Student: Which surface of the target does the binder cover?

Tutor: A mostly helical face of an RNA polymerase sigma subunit from Erysipelotrichaceae, where charged and hydrophobic side chains lie close together. All structures and binding outcomes here are computed, not measured.

Student: These are the sequences.

Target: MDLEEMYEQHARQVYLYLLSLSHDAALSEDLTQETFLKASVKIRGFRHESTLSSWLCTIARNQYFDFCRGKKRDPAGDGSLVLQGMDDPRDLRVFACLHKLPEPYREIVWLRVYGLLSFAEIAEIFCRSESWSRVMYHRGRCRLRELWEREWEEDCHD

Starting binder, a 94-residue minibinder: MSRERRRRFFFRLLRVFQEIVEEYGMSEEEADRVARLVARIAQRALRRRFSEDEALSLARRYAKEFIEAYRRNPRIRRVVVRYRGKILVEVIFE

Predicted starting complex, target first:
């Protein structure tokens, strides 16, 4: 079985497994792809002691727990590597999409992403609860994603 | 359509990853770290509306920079990739 067949036959199962752990569709899609990149290297050591599905889900589970540990850690000092990309004018497309968001989503997304304010700080500005600011941010992200996906599809060639 | 395009992009990304693994003769441990970095760079680049070619180029470039740095300092546990002053990717390893 080549890697493309493995992905086609098992990616949905891996995705649904990750979704059951994370409850986050976007994260689960990201971790599914990461899982199959890692599987492409690890497959040489696969001893057929389990089903391929079980083996893939074990890799996926490890990726999810590594992601969770990464959120709890902030190592400092010599353990950090910073890589810097060149400037790119594509940020203008993001600004265009942001300007199309209705309020309060535009301001909340702006404050969170560019202002680097916590949800508690955003809630204070709007005189609302922290949970309200989280909900509004998620809704604003969804609306921004919809606007961006329309532009993405419009930019597609044959 | 966007699902099918994402799937095709993944196979292009897989080829880039495999080429780097072969080019550097990576150990399994090194390839694990590079796989996570490559996947997250590509995913974040596409979300920021980079073209597929640009996303693959960023992933290739930073994977190579990472593996060269990692071989000089295996204590690296955190990689931050910045673009225009903002964090594009932050990856933490065990």
């Amino acid at each position: 079985m080549d890697l493309e067949e493995m992905y086609e036959q098992h990616a949905r199962q891996v995705y649904l497994y990750l979704l059951s752990l994370s409850h986050d569709a976007a994260l689960s899609e990201d971790l599914t792809q990461e899982t199959f990149l890692k599987a492409s290297v690890k497959i040489r050591g696969f001893r057929h002691e389990s089903t391929l599905s079980s083996w893939l889900c074990t890799i996926a589970r490890n990726q999810y727990f590594d992601f969770c540990r990464g959120k709890k850690r902030d190592p400092a000092g010599d353990g950090s590597l910073v890589l810097q990309g060149m400037d790119d004018p594509r940020d203008l497309r993001v600004f265009a999409c942001l300007h199309k968001l209705p309020e309060p989503y535009r301001e909340i997304v702006w404050l969170r992403v560019y202002g680097l304010l916590s949800f508690a700080e955003i809630a204070e500005i709007f005189c609302r609860s922290e949970s309200w600011s989280r909900v509004m941010y998620h809704r604003g992200r969804c609306r921004l994603r919809e606007l961006w996906e329309r532009e993405w599809e419009e930019d597609c060639h044959d | 359509m966007s699902r099918e395009r994402r799937r095709r992009f993944f196979f292009r990304l897989l080829r880039v990853f495999q080429e780097i693994v072969e080019e550097y003769g990576m150990s399994e441990e090194e390839a694990d770290r590079v796989a996570r970095l490559v996947a997250r760079i590509a995913q974040r680049a596409l979300r920021r509306r980079f073209s597929e070619d640009e996303a693959l180029s960023l992933a290739r470039r930073y994977a190579k920079e990472f593996i060269e740095a990692y071989r000089r300092n295996p204590r690296i546990r955190r990689v931050v990739v910045r673009y225009r002053g903002k964090i594009l990717v932050e990856v933490i390893f065990e």

Each step makes replacements in the parent sequence, the best binder so far. The first changes Val21 to Phe in helix 1 and Glu94 to Asp at the tail. The starting binder has no reliable placement, so neither has known contacts. Is the variant worse at binding?

Tutor: Yes, it is predicted to be worse. It has no reliable placement either, so contacts cannot explain why. The parent sequence stays.

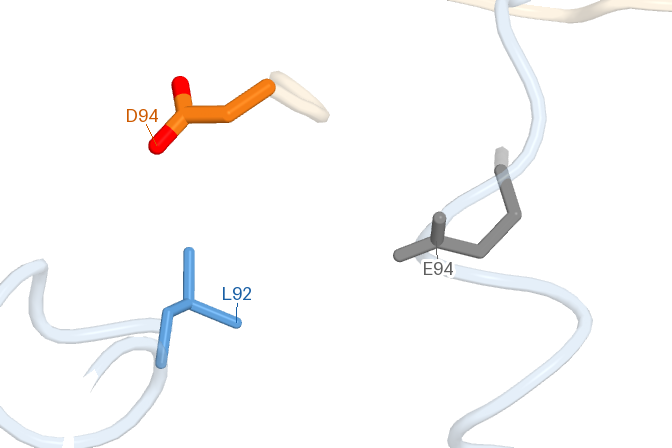
Glu94 to Asp near target Leu92, with the old binder overlaid on the new pose; old side chains are gray, new ones orange and target residues blue. Only one of the repeated predictions is pictured each time, with dashes for its possible hydrogen bonds; a bond that most other predictions lack is treated as absent in the text.

Student: Take Ala42 to Ser in helix 2 with Glu94 to Gln, again without known contacts. Does that at least match the parent sequence?

Tutor: Yes, the prediction surpasses it, and both are kept. The binder now settles on the target, with Ser42 grazing target Gln33 and Gln94 grazing target Arg73. Such light contacts explain little, and neither replacement can take the credit alone.

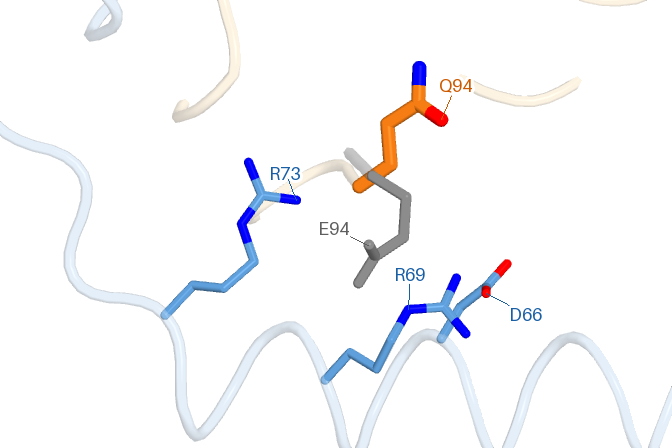
Glu94 to Gln, with target Asp66, Arg69 and Arg73.

Student: Binder Arg36, in helix 2, forms salt bridges with target Glu34 and Asp66 and a hydrogen bond with Gln63, but sits near the like charge of Lys38. Is Arg36 to Met favourable?

Tutor: It is predicted to be neutral, so Arg stays. Met keeps only the packing against target Glu34. Relief from repulsion may offset the lost polar bonds.

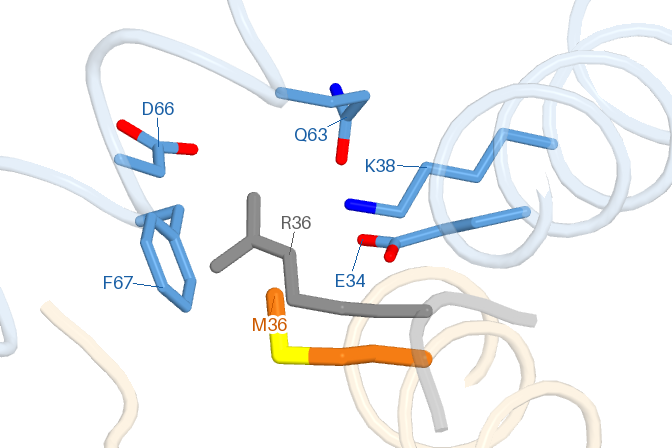
Arg36 to Met, with target Glu34, Lys38, Gln63, Asp66 and Phe67.

Student: Next come Arg7 to Lys in helix 1 and Leu58 to Tyr in helix 3. Arg7 rests against target Tyr7 and Glu8, while Leu58 has no lasting contact. Does the binder become less sticky?

Tutor: No, stickier in the model, and both carry forward. Lys7 keeps that packing and adds a salt bridge to target Glu8, which plausibly helps. Tyr58 makes no stable contact. The binder also shifts, bringing its Phe11 onto target Leu3 and costing its Gln43 two hydrogen bonds, so the cause is uncertain.

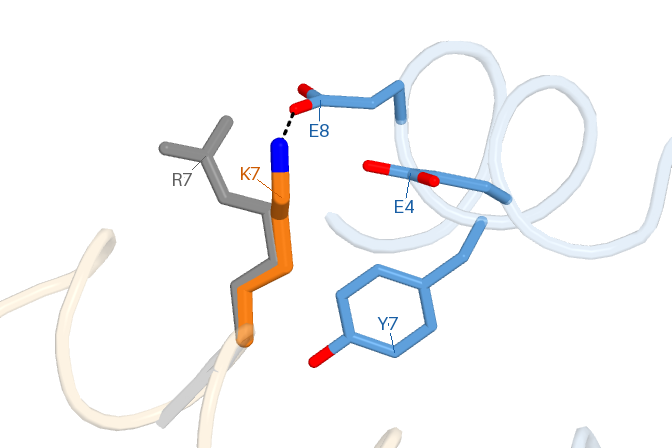
Arg7 to Lys, with target Glu4, Tyr7 and Glu8 and the old binder overlaid on the new pose.

Student: Binder Phe11, in helix 1, lies against target Leu3, Glu4 and Tyr7. What does Phe11 to Arg do?

Tutor: Predicted binding holds steady, and Phe stays. Arg gives up target Leu3 and Tyr7 but forms a salt bridge with Glu4, apparently an even trade of packing for charge pairing.

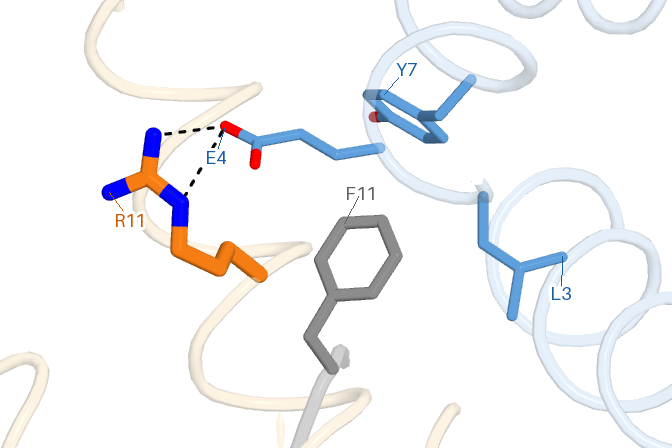
Phe11 to Arg, with target Leu3, Glu4 and Tyr7.

Student: Consider Arg48 to Ala in helix 2 and Ile92 to Glu in strand 2. Arg48 has no regular partner, and Ile92 leans on target Gly70. Is this variant worse?

Tutor: No, the predictions are comparable, and neither is kept. Ala48 touches target Ser118 and makes a backbone hydrogen bond with Arg112, without evident benefit. Glu92 still meets target Gly70, so that contact seems not to require a hydrophobic residue.

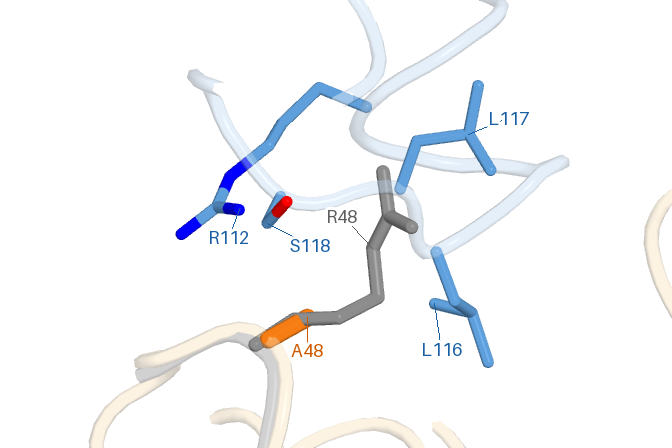
Arg48 to Ala, with target Arg112, Leu116, Leu117 and Ser118 and the old binder overlaid on the new pose.

Student: Now Phe11 to Ile, Gln43 to Gly, Tyr62 to Glu and Arg78 to Lys. On the target, Phe11 covers Leu3, Glu4 and Tyr7; Gln43, in helix 2, meets Asp30 and Gln33; and Tyr62, in helix 3, touches Leu83. Arg78, in strand 1, packs against target Pro75 and Ser80 and pairs with the backbone of Gly79 and Leu81. Does the variant reach the parent sequence's level?

Tutor: It is predicted to exceed it by far, and all four are adopted. Ile11 touches only target Glu4, Gly43 skims Asp30, and Glu62 and Lys78 hold no steady contacts. The binder moves, letting go of the target around Gly79 to Leu83 and setting its Arg47 against target Ala26. Perhaps it seats better on the helices this way, but no single replacement is isolated.

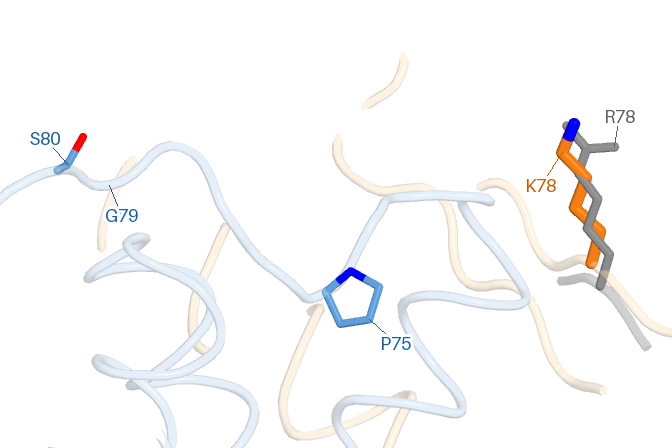
Arg78 to Lys, with target Pro75, Gly79 and Ser80.

Student: Binder Glu90, in strand 2, makes no lasting contact. Is Glu90 to Ala a favourable change?

Tutor: Yes, the prediction improves, and Ala joins the parent sequence. It has no stable target contact either, so any effect is probably indirect, perhaps through the binder's fold or overall charge.

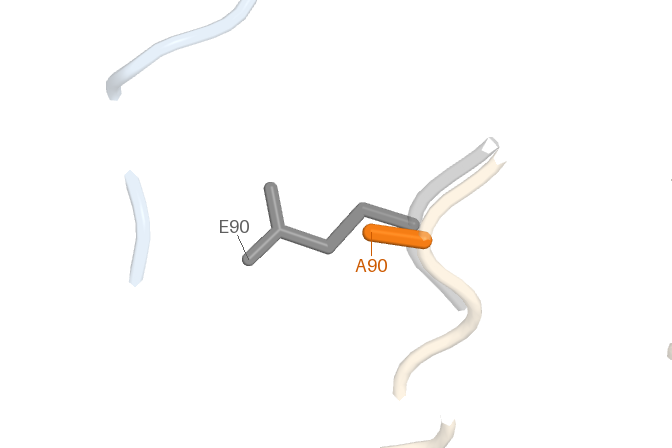
Glu90 to Ala, with no target residue close enough to draw.

Student: With Arg48 to Tyr and, in strand 2, Val89 to Pro, is the binder less sticky? Neither old residue engages the target.

Tutor: No, it is modelled as about equally sticky, and both are set aside. Neither new residue engages the target, which may be why even proline, usually awkward in a strand, is tolerated.

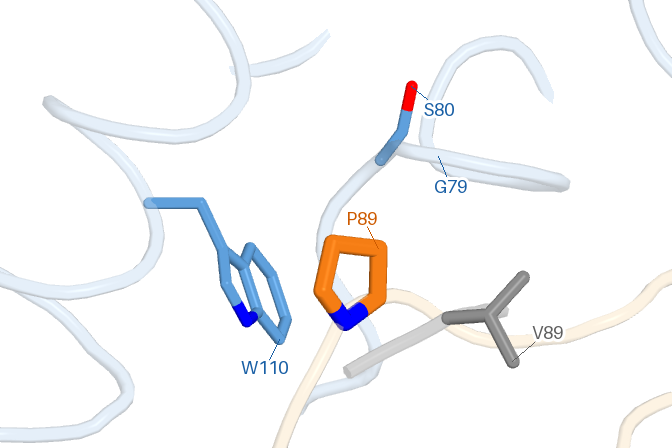
Val89 to Pro, with target Gly79, Ser80 and Trp110 and the old binder overlaid on the new pose.

Student: What does Arg48 to Tyr do alongside Tyr58 to Leu? Both positions lack steady contacts.

Tutor: Nothing notable to predicted binding, so the parent sequence stands. The new side chains also stay clear of the target, consistent with little change.

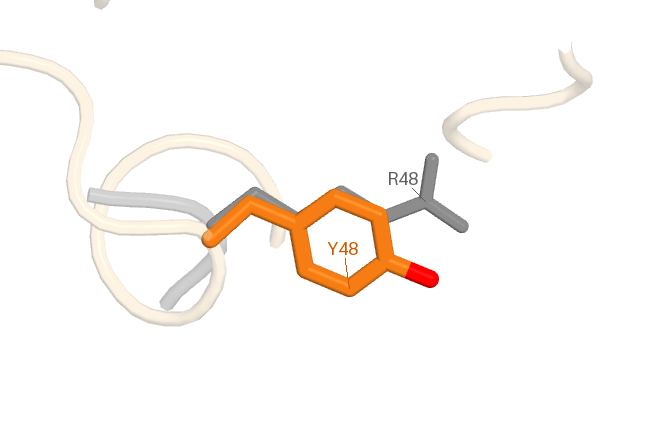
Arg48 to Tyr, with no target residue close enough to draw.

Student: Binder Phe10, in helix 1, nestles among target Tyr7, Gln33, Phe36 and Leu37. Binder Arg36 now has its salt bridge only with target Glu34. Are Phe10 to Val and Arg36 to Lys together worse?

Tutor: Yes, predicted binding falls, and both are dropped. Val10 no longer reaches target Phe36 or Leu37, and Lys36 touches Glu34 without the salt bridge. The small Val probably underfills a hydrophobic patch, though either replacement could contribute.

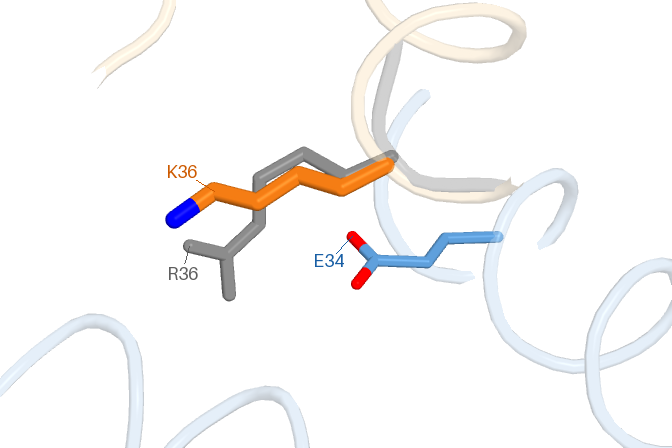
Arg36 to Lys, with target Glu34 and the old binder overlaid on the new pose.

Student: Binder Phe9, in helix 1, just brushes target Gln33. Does Phe9 to Leu, with Arg36 to Gln at the Glu34 salt bridge, match the parent sequence?

Tutor: No, it falls short in the prediction and is discarded. Leu9 brushes target Gln33 as before, while Gln36 keeps the packing but cannot pair charges. That loss may matter, but Met was tolerated here in an earlier parent sequence, and Leu9 may share the blame.

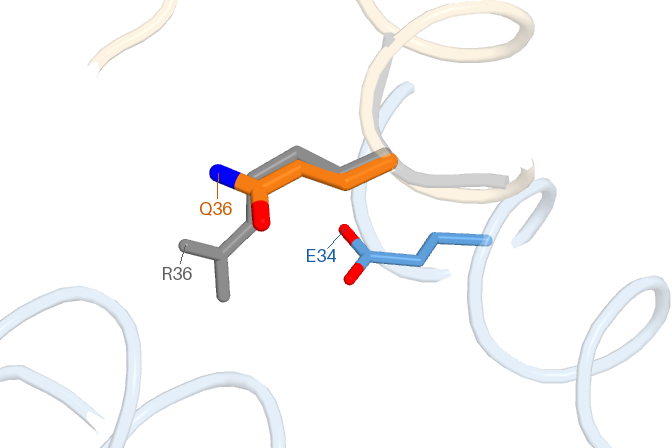
Arg36 to Gln, with target Glu34 and the old binder overlaid on the new pose.

Student: Try Arg3 to Tyr, Lys7 to Val, Ile11 to His and Arg47 to Gln. In helix 1, Arg3 grazes target Glu8, Lys7 bridges to Glu4 and Glu8, and Ile11 rests on Glu4. In helix 2, Arg47 touches target Ala26 and pairs with Asp30. Is the set favourable?

Tutor: No, it is predicted to be strongly unfavourable and is not kept. Tyr3 and His11 hydrogen-bond to the backbone of target Glu8 and Glu4 respectively. But Val7 retains only packing, and Gln47 hardly reaches target Ala26. Stripping positive charges from beside an acidic surface is the likely cost.

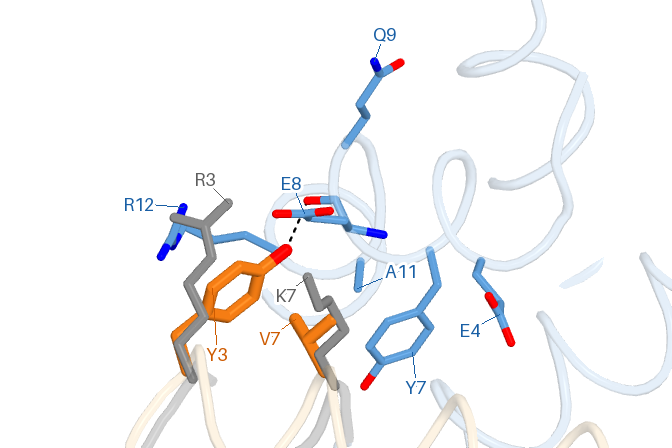
Lys7 to Val and Arg3 to Tyr, with target Glu4, Tyr7, Glu8, Gln9, Ala11 and Arg12.

Student: Does Tyr58 to Leu alone make the binder less sticky? Tyr58 still has no target partner.

Tutor: Yes, less sticky by prediction, so Tyr stays. Leu has no partner either, yet the binder shifts. The same replacement was neutral alongside Arg48 to Tyr, so the effect seems to depend on context, and contacts do not explain it.

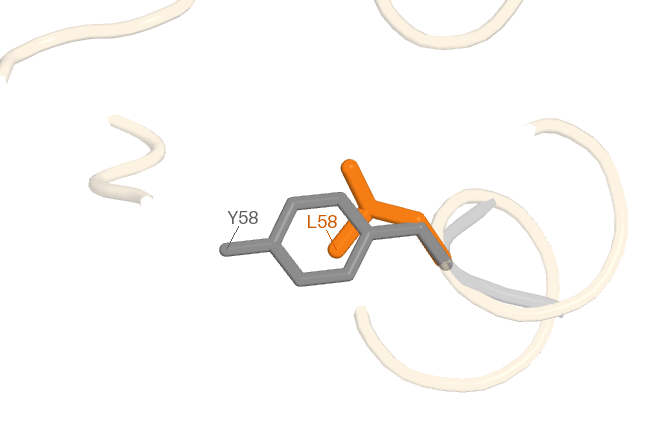
Tyr58 to Leu, with the old binder overlaid on the new pose and no target residue close enough to draw.

Student: What do Phe10 to Leu, Arg36 to Lys, Arg40 to Lys and Gln94 to His do? Phe10 fills its hydrophobic patch and Arg36 pairs with target Glu34. Arg40, in helix 2, lies against target Asp30 and Phe67, and Gln94 against Arg69.

Tutor: They greatly weaken predicted binding, and none is kept. Leu10 misses target Phe36 and Leu37, Lys36 loses the salt bridge, and Lys40 loses steady contact. As the binder shifts, His94 moves to target Gly70 and Arg73. Similar chemistry apparently cannot stand in for the size and shape of Phe and Arg, though the individual effects are inseparable.

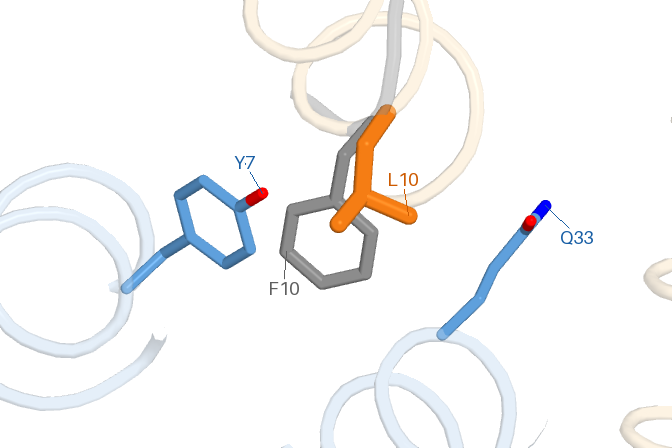
Phe10 to Leu, with target Tyr7 and Gln33 and the old binder overlaid on the new pose.

Student: Which design is best overall?

Tutor: The parent sequence reached with Glu90 to Ala, which also carries Lys7, Ile11, Ser42, Gly43, Tyr58, Glu62, Lys78 and Gln94. It is predicted to bind far better than the start, with a confidently modelled interface.

Final binder: MSRERRKRFFIRLLRVFQEIVEEYGMSEEEADRVARLVARISGRALRRRFSEDEALSYARREAKEFIEAYRRNPRIRKVVVRYRGKILVAVIFQ

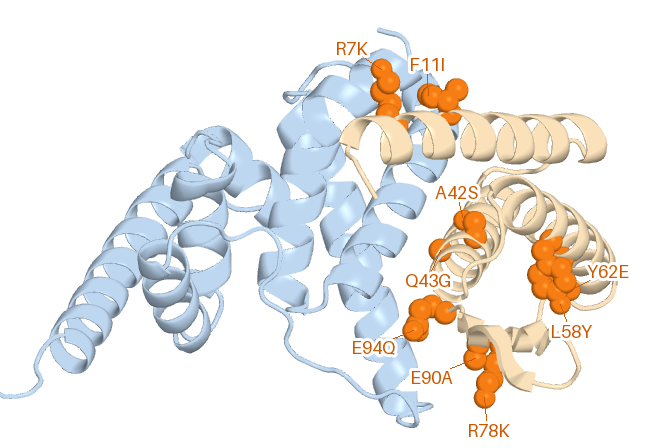
The final complex, with the target pale blue, the binder pale orange and side chains that differ from the start as orange spheres.

Student: What does this target want from a binder?

Tutor: The predictions favour a hydrophobic centre ringed by complementary charges. Binder Phe10, Leu13, Leu14 and Phe17 gather around target Leu37, extending to Leu3, Tyr7, Phe36 and Val41. Position 10 appears to want a large aromatic side chain, although it was never changed alone. Small alanines at binder positions 31, 35 and 39 sit close against the target helix.

Around that centre, positive binder residues meet target acids: Lys7 with Glu4 and Glu8, Arg6 with Glu29, Arg36 with Glu34, Arg47 with Asp30 and, in the final model, Lys78 with Asp74. Binder Glu28 and Asp32 pair with target Lys42.

The predictions favour keeping Tyr58 and Ala90 too, despite their lack of direct contacts. They argue against shrinking Phe10, removing several charges that face the target's acids, or assuming that Lys can replace Arg at positions 36 and 40.